# Antibody Fv changes at the interface with ribosomal processing cysteine protease Prp

The starting design is an antibody Fv that sits across a helix and neighbouring strands of ribosomal processing cysteine protease Prp. All structures and binding effects described here come from computation rather than experiment.

Target: MIHIMIAVDTDGNLRSLKAEGHSMSAAKGSNIICAAVSAQLRSVVRVLQNGIGLKSLVSADRDGLLELSVETEDGENRWLTGVTDVLLAGLIEIERENPRECSIKLVKIE

Starting design: VH: QVQLVQSGAEVKKPGASVKVSCKASGYTENVGEINWVRQAPGQGLEWIGWIKPQNGETKYNEKFKGRVTMTRDTSISTAYMELSRLRSDDTAVYYCATAVLDDWEERDYWGQGTLVTVSS VL: DIQMTQSPSSLSASVGDRVTITCKASQNVYNYLAWFQQKPGKAPKALIYSTSRLQSGVPSRFSGSGSGTDFTLTISSLQPEDFATYYCQQDSFNSSTFGQGTKLEIK

The predicted pose of the binder on its target:
């Protein structure tokens, strides 16, 4: 089972994501739910590289733990809000269709 | 698999400018920020700044603001660092470096270094 | 501005020794801390990113730990190829800072 904790700030912007579960690598994965989650996360990571006024850090270990953090300038970032909305929509849909294989916890911070 | 190749050594006089290039070759997708770091003879590492190759955003070490400009040309996968109003204490090896995330593994790449000598 | 202070500035050790190098940040850098190895005449090589994550191809005798302001690089059993200078680096959106370095020499 994949457990995903997502922290957003009061503006609805992604600040951190922690994903736990086996086989987070899409290149090694045979589990279709892991592959779907990994594809969503890869897209967000790649899109964040184009972001203005932010920096992201991704780390993963071989035990299937993945962490993403986003550090931003102060103030509103509507571009990041849009990226966050797409990520949440995608992950929530995966959970809705596969509740025994994927669990999402959304936390607001600040 | 990624290789960073820098321009050759330069000798400059005080007050001049230098522009160092850093060309990325190989699989350059998912290249992170291009960092510029220098090392004076017998000294430690000093961060100068970074540029995001995707959009041109920069951050500079406060010590170098006003003297450094970082640019990139995405058509040839090349980043540039220009340092102006050179002084003798700018003599150093200048490195470009980046990280590439491939299959959730981070791999670190450094250029070979460019020696810039500032002397009268 | 964030200052990074390494300890010790140098140390002598023998092959097989356990070696510990520390790095202290002047303010919280969360887990945005990396460790580098540099041999004379060579570019630095990353060992550890995100405090404790091993770079690809780095031997498992290297490990990193810590959080916030206090960080440690450990070499569990020193090898001949490990004699080098080691740097910590904090890397945030606004700035990046290296420690002053720790020279590891053969005893």
């Amino acid at each position: 089972m994949i457990h995903i904790m997502i922290a957003v700030d009061t503006d609805g912007n992604l600040r951190s994501l922690k994903a736990e579960g086996h086989s987070m690598s899409a290149a090694k994965g045979s589990n279709i739910i892991c592959a779907a989650v990994s594809a969503q996360l890869r897209s967000v990571v790649r899109v964040l590289q184009n972001g203005i006024g932010l920096k992201s850090l991704v780390s993963a270990d071989r035990d299937g733990l993945l962490e993403l953090s986003v550090e931003t300038e102060d103030g509103e970032n509507r571009w990041l809000t849009g990226v966050t909305d797409v990520l949440l929509a995608g992950l929530i849909e995966i959970e809705r269709e596969n509740p025994r294989e994927c669990s999402i916890k959304l936390v607001k911070i600040e | 698999q990624v290789q960073l190749v820098q321009s050759g050594a330069e000798v400059k006089k005080p007050g001049a400018s230098v522009k160092v290039s850093c060309k990325a070759s190989g699989y350059t997708e998912n290249v992170g920020e291009i960092n510029w770091v220098r090392q004076a003879p017998g000294q430690g590492l000093e961060w100068i700044g970074w540029i995001k190759p995707q959009n041109g955003e920069t951050k500079y070490n406060e010590k170098f603001k006003g003297r450094v400009t970082m640019t990139r040309d995405t058509s040839i996968s090349t980043a540039y660092m220009e340092l102006s109003r050179l002084r003798s204490d700018d003599t150093a090896v200048y490195y470009c470096a980046t990280a590439v995330l491939d299959d959730w593994e981070e791999r670190d790449y450094w250029g070979q270094g460019t020696l810039v000598t500032v002397s009268s | 501005d964030i200052q990074m202070t390494q300890s010790p500035s140098s140390l002598s050790a023998s092959v097989g020794d356990r070696v510990t190098i520390t790095c202290k940040a002047s303010q919280n850098v969360y887990n945005y801390l990396a460790w580098f190895q540099q041999k004379p005449g060579k570019a630095p090589k990353a060992l550890i990113y995100s405090t404790s994550r091993l770079q690809s191809g780095v031997p498992s005798r290297f490990s990193g730990s810590g959080s916030g302001t206090d960080f440690t690089l450990t070499i569990s059993s020193l090898q001949p190829e490990d004699f080098a200078t080691y740097y910590c680096q904090q890397d945030s959106f606004n700035s990046s800072t290296f420690g002053q370095g720790t020279k590891l020499e053969i005893k």

Numbering is sequential along each chain. Heavy-chain W104 lies between the target's helix and strands, while CDR-H2 meets the loop following the helix. The light chain covers the strands, where its D91 pairs with target K55. Each mutant is compared with the parent, the best design so far.

## Heavy-chain Q54K/W104F and light-chain S92T

Q54K/W104F/S92T is predicted to boost binding and becomes the parent. In CDR-H3, F104 keeps tryptophan's contacts with target L41, R42, V45, V58 and L66, giving up A60. Nearby heavy-chain L101 gains target V45 and Q49, so the smaller ring may let the loop settle better. Heavy-chain K54 still rests on target N50, and light-chain position 92 remains peripheral.

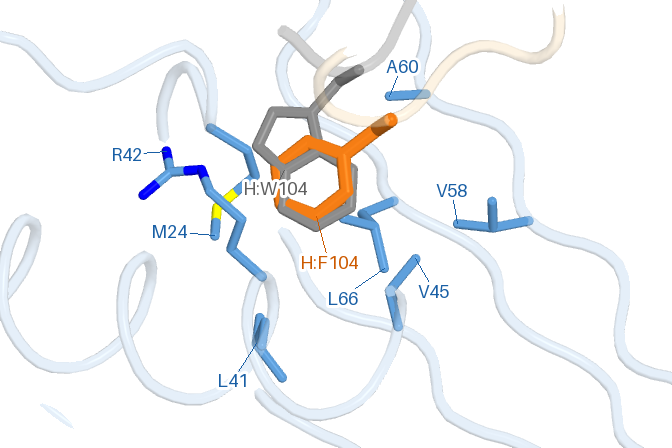
Heavy-chain W104F is shown with target L41, R42, V45, V58 and L66, with the old side chain gray, the new one orange and target residues blue. In every panel, a dashed line is a polar contact in that particular model; the text goes by what most predictions agree on, which may be fewer bonds.

## Heavy-chain F104W and light-chain T92S

Reverting these two positions is predicted to diminish binding. Tryptophan adds target A60 and a hydrogen bond to the M24 backbone, but heavy-chain N30 and V31 lose backbone hydrogen bonds to target Q49 and N50, and L101 leaves V45. The larger ring may gain its contacts at its neighbours' expense, although its effect is not separated from that of T92S.

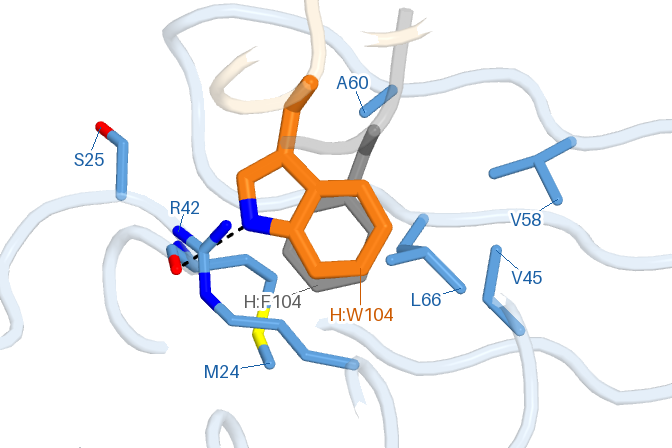
Heavy-chain F104W is shown with target M24, R42, V45 and A60.

## Heavy-chain G32Q/F104V

For G32Q/F104V, predicted binding is greatly diminished. No reliable bound structure emerges, so new contacts are unknown. Valine may underfill the hydrophobic patch that F104 covers, while glutamine adds bulk in CDR-H1 beside target Q49 and N50.

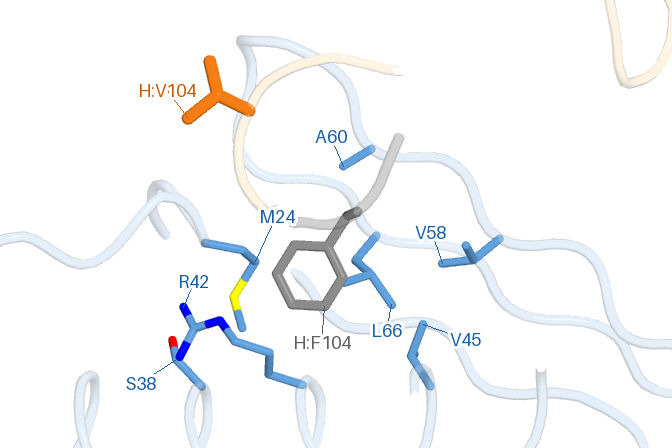
Heavy-chain F104V, overlaid on the parent's pose, is shown with target R42, V45, V58 and L66.

## Heavy-chain P53R and light-chain Y32V

P53R/Y32V is predicted to diminish binding sharply, leaving the placement uncertain. In the parent, the CDR-L1 tyrosine lies against target L57 and E71 and hydrogen-bonds to S69, which short, nonpolar valine cannot do. The proline only grazes target N50, but may help shape CDR-H2.

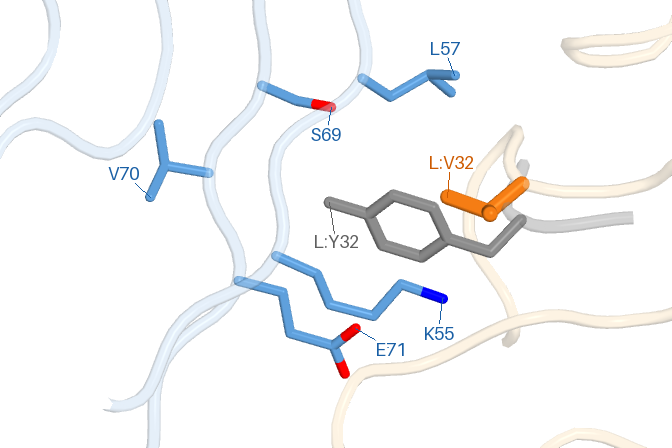
Light-chain Y32V is shown with target L57, S69 and E71.

## Heavy-chain G32Y/D103R/F104Y

A large loss of binding is predicted for G32Y/D103R/F104Y, which has no dependable pose. D103R replaces the salt-bridge partner of target R42 with a like charge. The tyrosines add bulk at position 32 and a hydroxyl at a largely hydrophobic patch, so any of the changes could contribute.

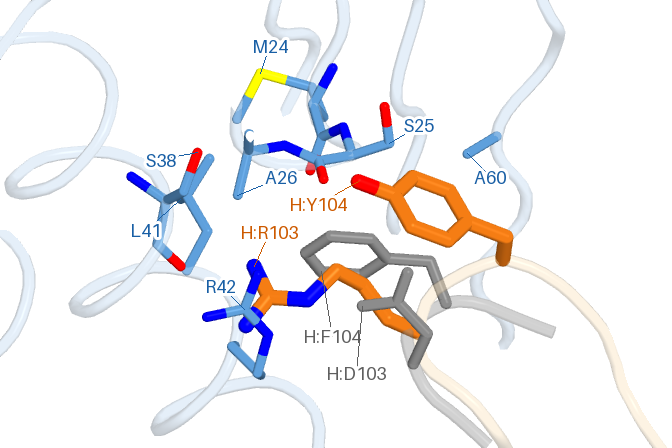
Heavy-chain F104Y and D103R, overlaid on the parent's pose, are shown with target S38, L41 and R42.

## Heavy-chain E33R/E106L and light-chain D91N

Together, these changes are predicted to diminish binding severely, and the Fv cannot be placed reliably. Heavy-chain E33 and light-chain D91 both form salt bridges with target K55 in the parent. Reversing one charge and neutralizing the other plausibly leaves that lysine in an unfavorable setting. Heavy-chain E106 has only glancing contact with target S56 and L57.

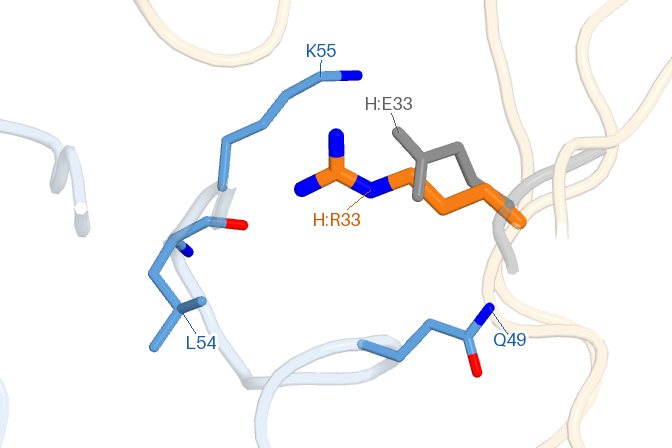
Heavy-chain E33R, overlaid on the parent's pose, is shown with target Q49, L54 and K55.

## Heavy-chain N30S/G32H/F104Y

N30S/G32H/F104Y is predicted to diminish binding. Histidine gains hydrogen bonds to target Q49 and N50, but serine loses those that N30 makes to R46 and Q49. Y104 touches only target A60, abandoning the patch covered by phenylalanine, perhaps because its hydroxyl is costly to bury. A new salt bridge from heavy-chain E105 to target R62 evidently does not compensate.

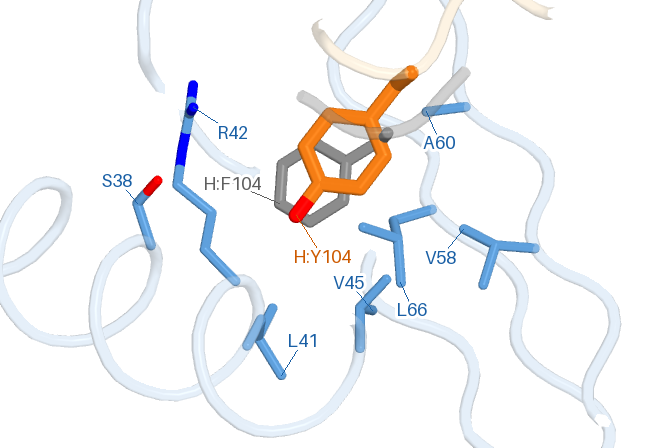
Heavy-chain F104Y is shown with target L41, V45, V58, A60 and L66.

## Heavy-chain D103G and light-chain F93L

Predicted binding is boosted by D103G/F93L, and this mutant becomes the parent. In CDR-L3, leucine keeps phenylalanine's contacts with target G53, L54, K55, E71 and E73, retains the backbone hydrogen bond to E71, and adds T72. Glycine gives up the salt bridge to target R42, which therefore appears dispensable. Leucine's fit or a more flexible CDR-H3 could explain the gain.

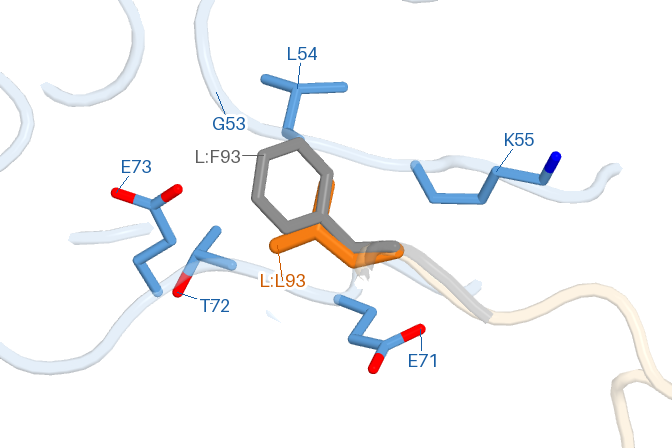
Light-chain F93L is shown with target G53, L54, K55, E71, T72 and E73.

## Heavy-chain L101N and light-chain R53K

The L101N/R53K pair is predicted to diminish binding. Asparagine trades leucine's contact with target V45 for one with V58 and a backbone hydrogen bond to Q49. Heavy-chain F104 also leaves target L41, and CDR-H1 loses backbone bonds to Q49 and N50, suggesting that a polar residue unsettles this hydrophobic area. Light-chain K53 sits more firmly on target S59 than arginine does.

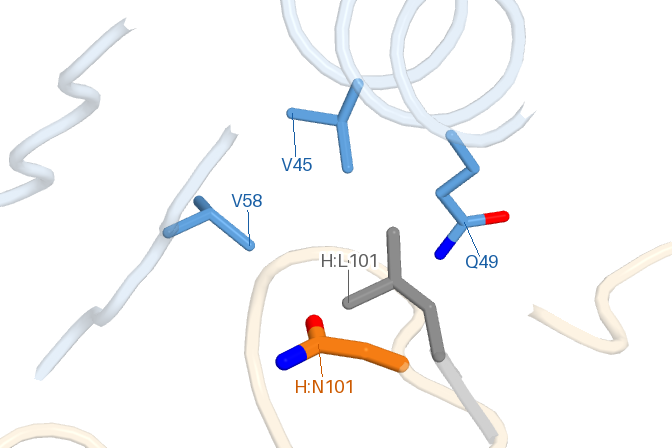
Heavy-chain L101N is shown with target V45, Q49 and V58.

## Light-chain Y32R/N94K

Y32R/N94K is predicted to boost binding, and both changes are carried forward. Arginine preserves tyrosine's contact with target L57 and its hydrogen bonds to S69 and the K55 backbone. It exchanges a bond to the E71 backbone for a salt bridge with that residue. K94 makes no lasting contact, so the long, charged arginine is the likelier source of the gain.

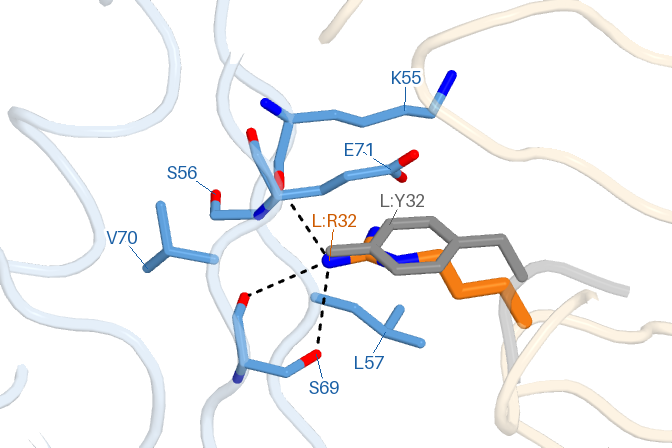
Light-chain Y32R is shown with target K55, L57, S69 and E71.

## Heavy-chain G32N and light-chain N31L/S50G

These changes leave predicted binding essentially unchanged, and the parent is retained. Heavy-chain N32 adds a hydrogen bond to target Q49, while light-chain G50 loses most of serine's contact with L57, so the effects may cancel. Light-chain position 31 only brushes the target with either side chain.

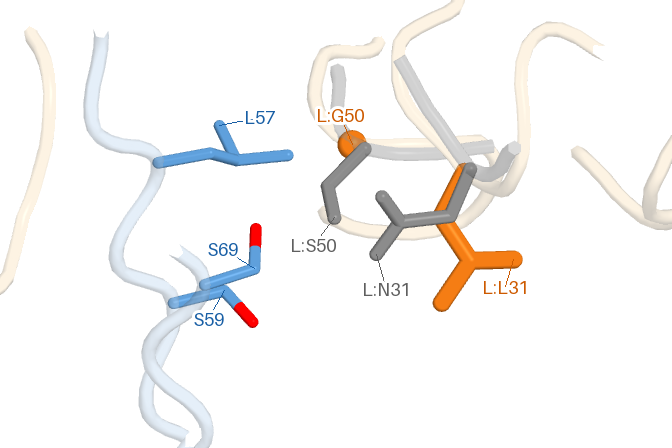
Light-chain S50G and N31L are shown with target L57, S59 and S69.

## Heavy-chain F104W and light-chain R32W

Introducing both tryptophans is predicted to diminish binding. Light-chain W32 lies across target K55, S56, L57, S69 and E71 but loses arginine's hydrogen bonds and salt bridge. Heavy-chain W104 adds target V45 and A60. The wider coverage apparently cannot replace the polar interactions.

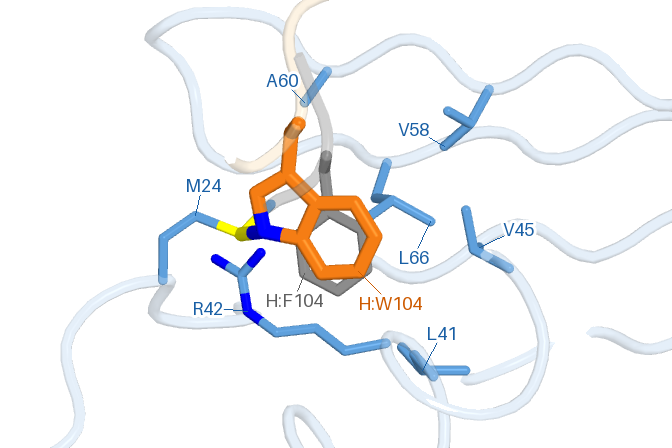
Heavy-chain F104W is shown with target L41, V45, V58, A60 and L66.

## Heavy-chain G32P/F104W and light-chain R32W

With G32P/F104W/R32W, binding is again predicted to be diminished. Proline rests against target Q49, which glycine only skims, and heavy-chain W104 gains target A60 but loses M24. Light-chain W32 lacks the same polar interactions as before, a plausible shared cause.

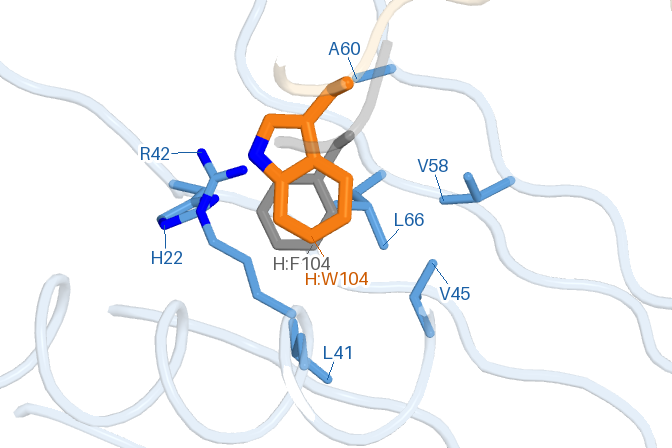
Heavy-chain F104W is shown with target L41, R42, V58, A60 and L66.

## Light-chain R32I/L93F

R32I/L93F is predicted to diminish binding greatly. Isoleucine touches only target L57, forfeiting arginine's bonds to K55, S69 and E71, and light-chain S50 loses L57. F93 merely swaps target T72 for G53, which points to position 32 as the likelier cause.

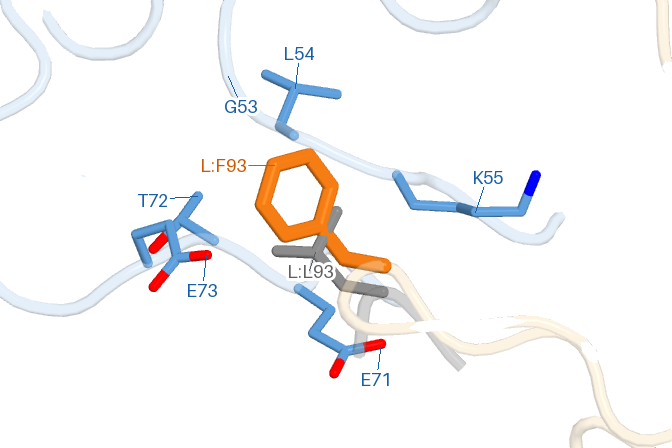
Light-chain L93F is shown with target G53, K55, E71 and T72.

## Light-chain R53T/T92M

A boost in binding is predicted for R53T/T92M, and both changes are kept. In CDR-L2, threonine retains target S59 but relinquishes A60 and D61. In CDR-L3, methionine turns a marginal contact with target E71 into firm packing. Heavy-chain K59 gains a salt bridge to target E73, while heavy-chain E33 loses its bridge to K55. This mixed exchange does not clearly explain the gain.

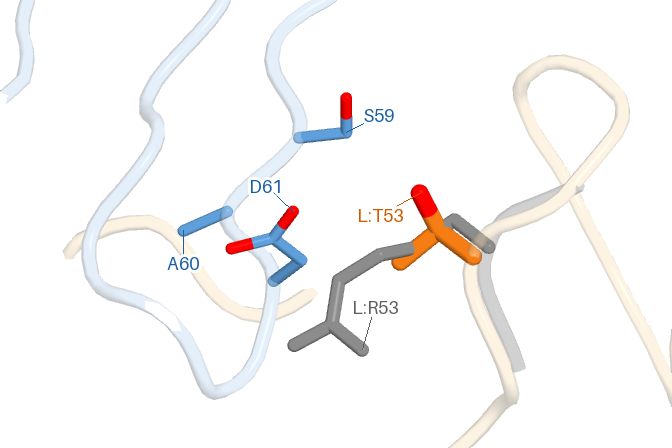
Light-chain R53T is shown with target S59, A60 and D61.

## The resulting design

The best design carries heavy-chain Q54K/D103G/W104F and light-chain Y32R/R53T/S92M/F93L/N94K. Its modelled interface is confident, and it is predicted to bind far better than the starting design.

Final design: VH: QVQLVQSGAEVKKPGASVKVSCKASGYTENVGEINWVRQAPGQGLEWIGWIKPKNGETKYNEKFKGRVTMTRDTSISTAYMELSRLRSDDTAVYYCATAVLDGFEERDYWGQGTLVTVSS VL: DIQMTQSPSSLSASVGDRVTITCKASQNVYNRLAWFQQKPGKAPKALIYSTSTLQSGVPSRFSGSGSGTDFTLTISSLQPEDFATYYCQQDMLKSSTFGQGTKLEIK

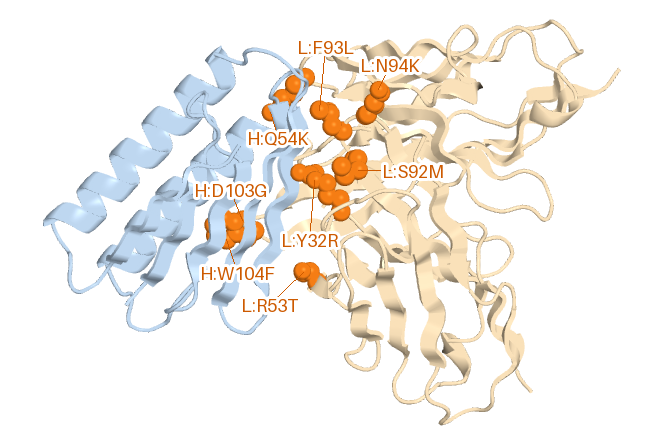
The whole final complex is shown with the target pale blue, the binder pale orange and side chains differing from the start as orange spheres.

## What the predictions favor against Prp

Because every mutant combines changes, preferences at single positions are inferences. Over target L41, V45, V58 and L66, the predictions favor hydrophobic side chains of moderate size: heavy-chain F104 supported by L101. Along the strands, they favor a long hydrogen-bond donor at light-chain position 32, ideally arginine reaching target S69 and E71, with light-chain L93 and M92 packing nearby.

Polar contacts complete the interface. Light-chain D91 supplies an acid for target K55, heavy-chain K59 pairs with E73, and heavy-chain N30, K52 and N55 hydrogen-bond to the helix end and the backbone beyond it.

The predictions disfavor tryptophan, tyrosine or valine at heavy-chain position 104, asparagine at 101, and valine, isoleucine or tryptophan at light-chain position 32. Removing both acids beside target K55 also looks costly, as does a large side chain at heavy-chain position 32, although asparagine appears tolerated there.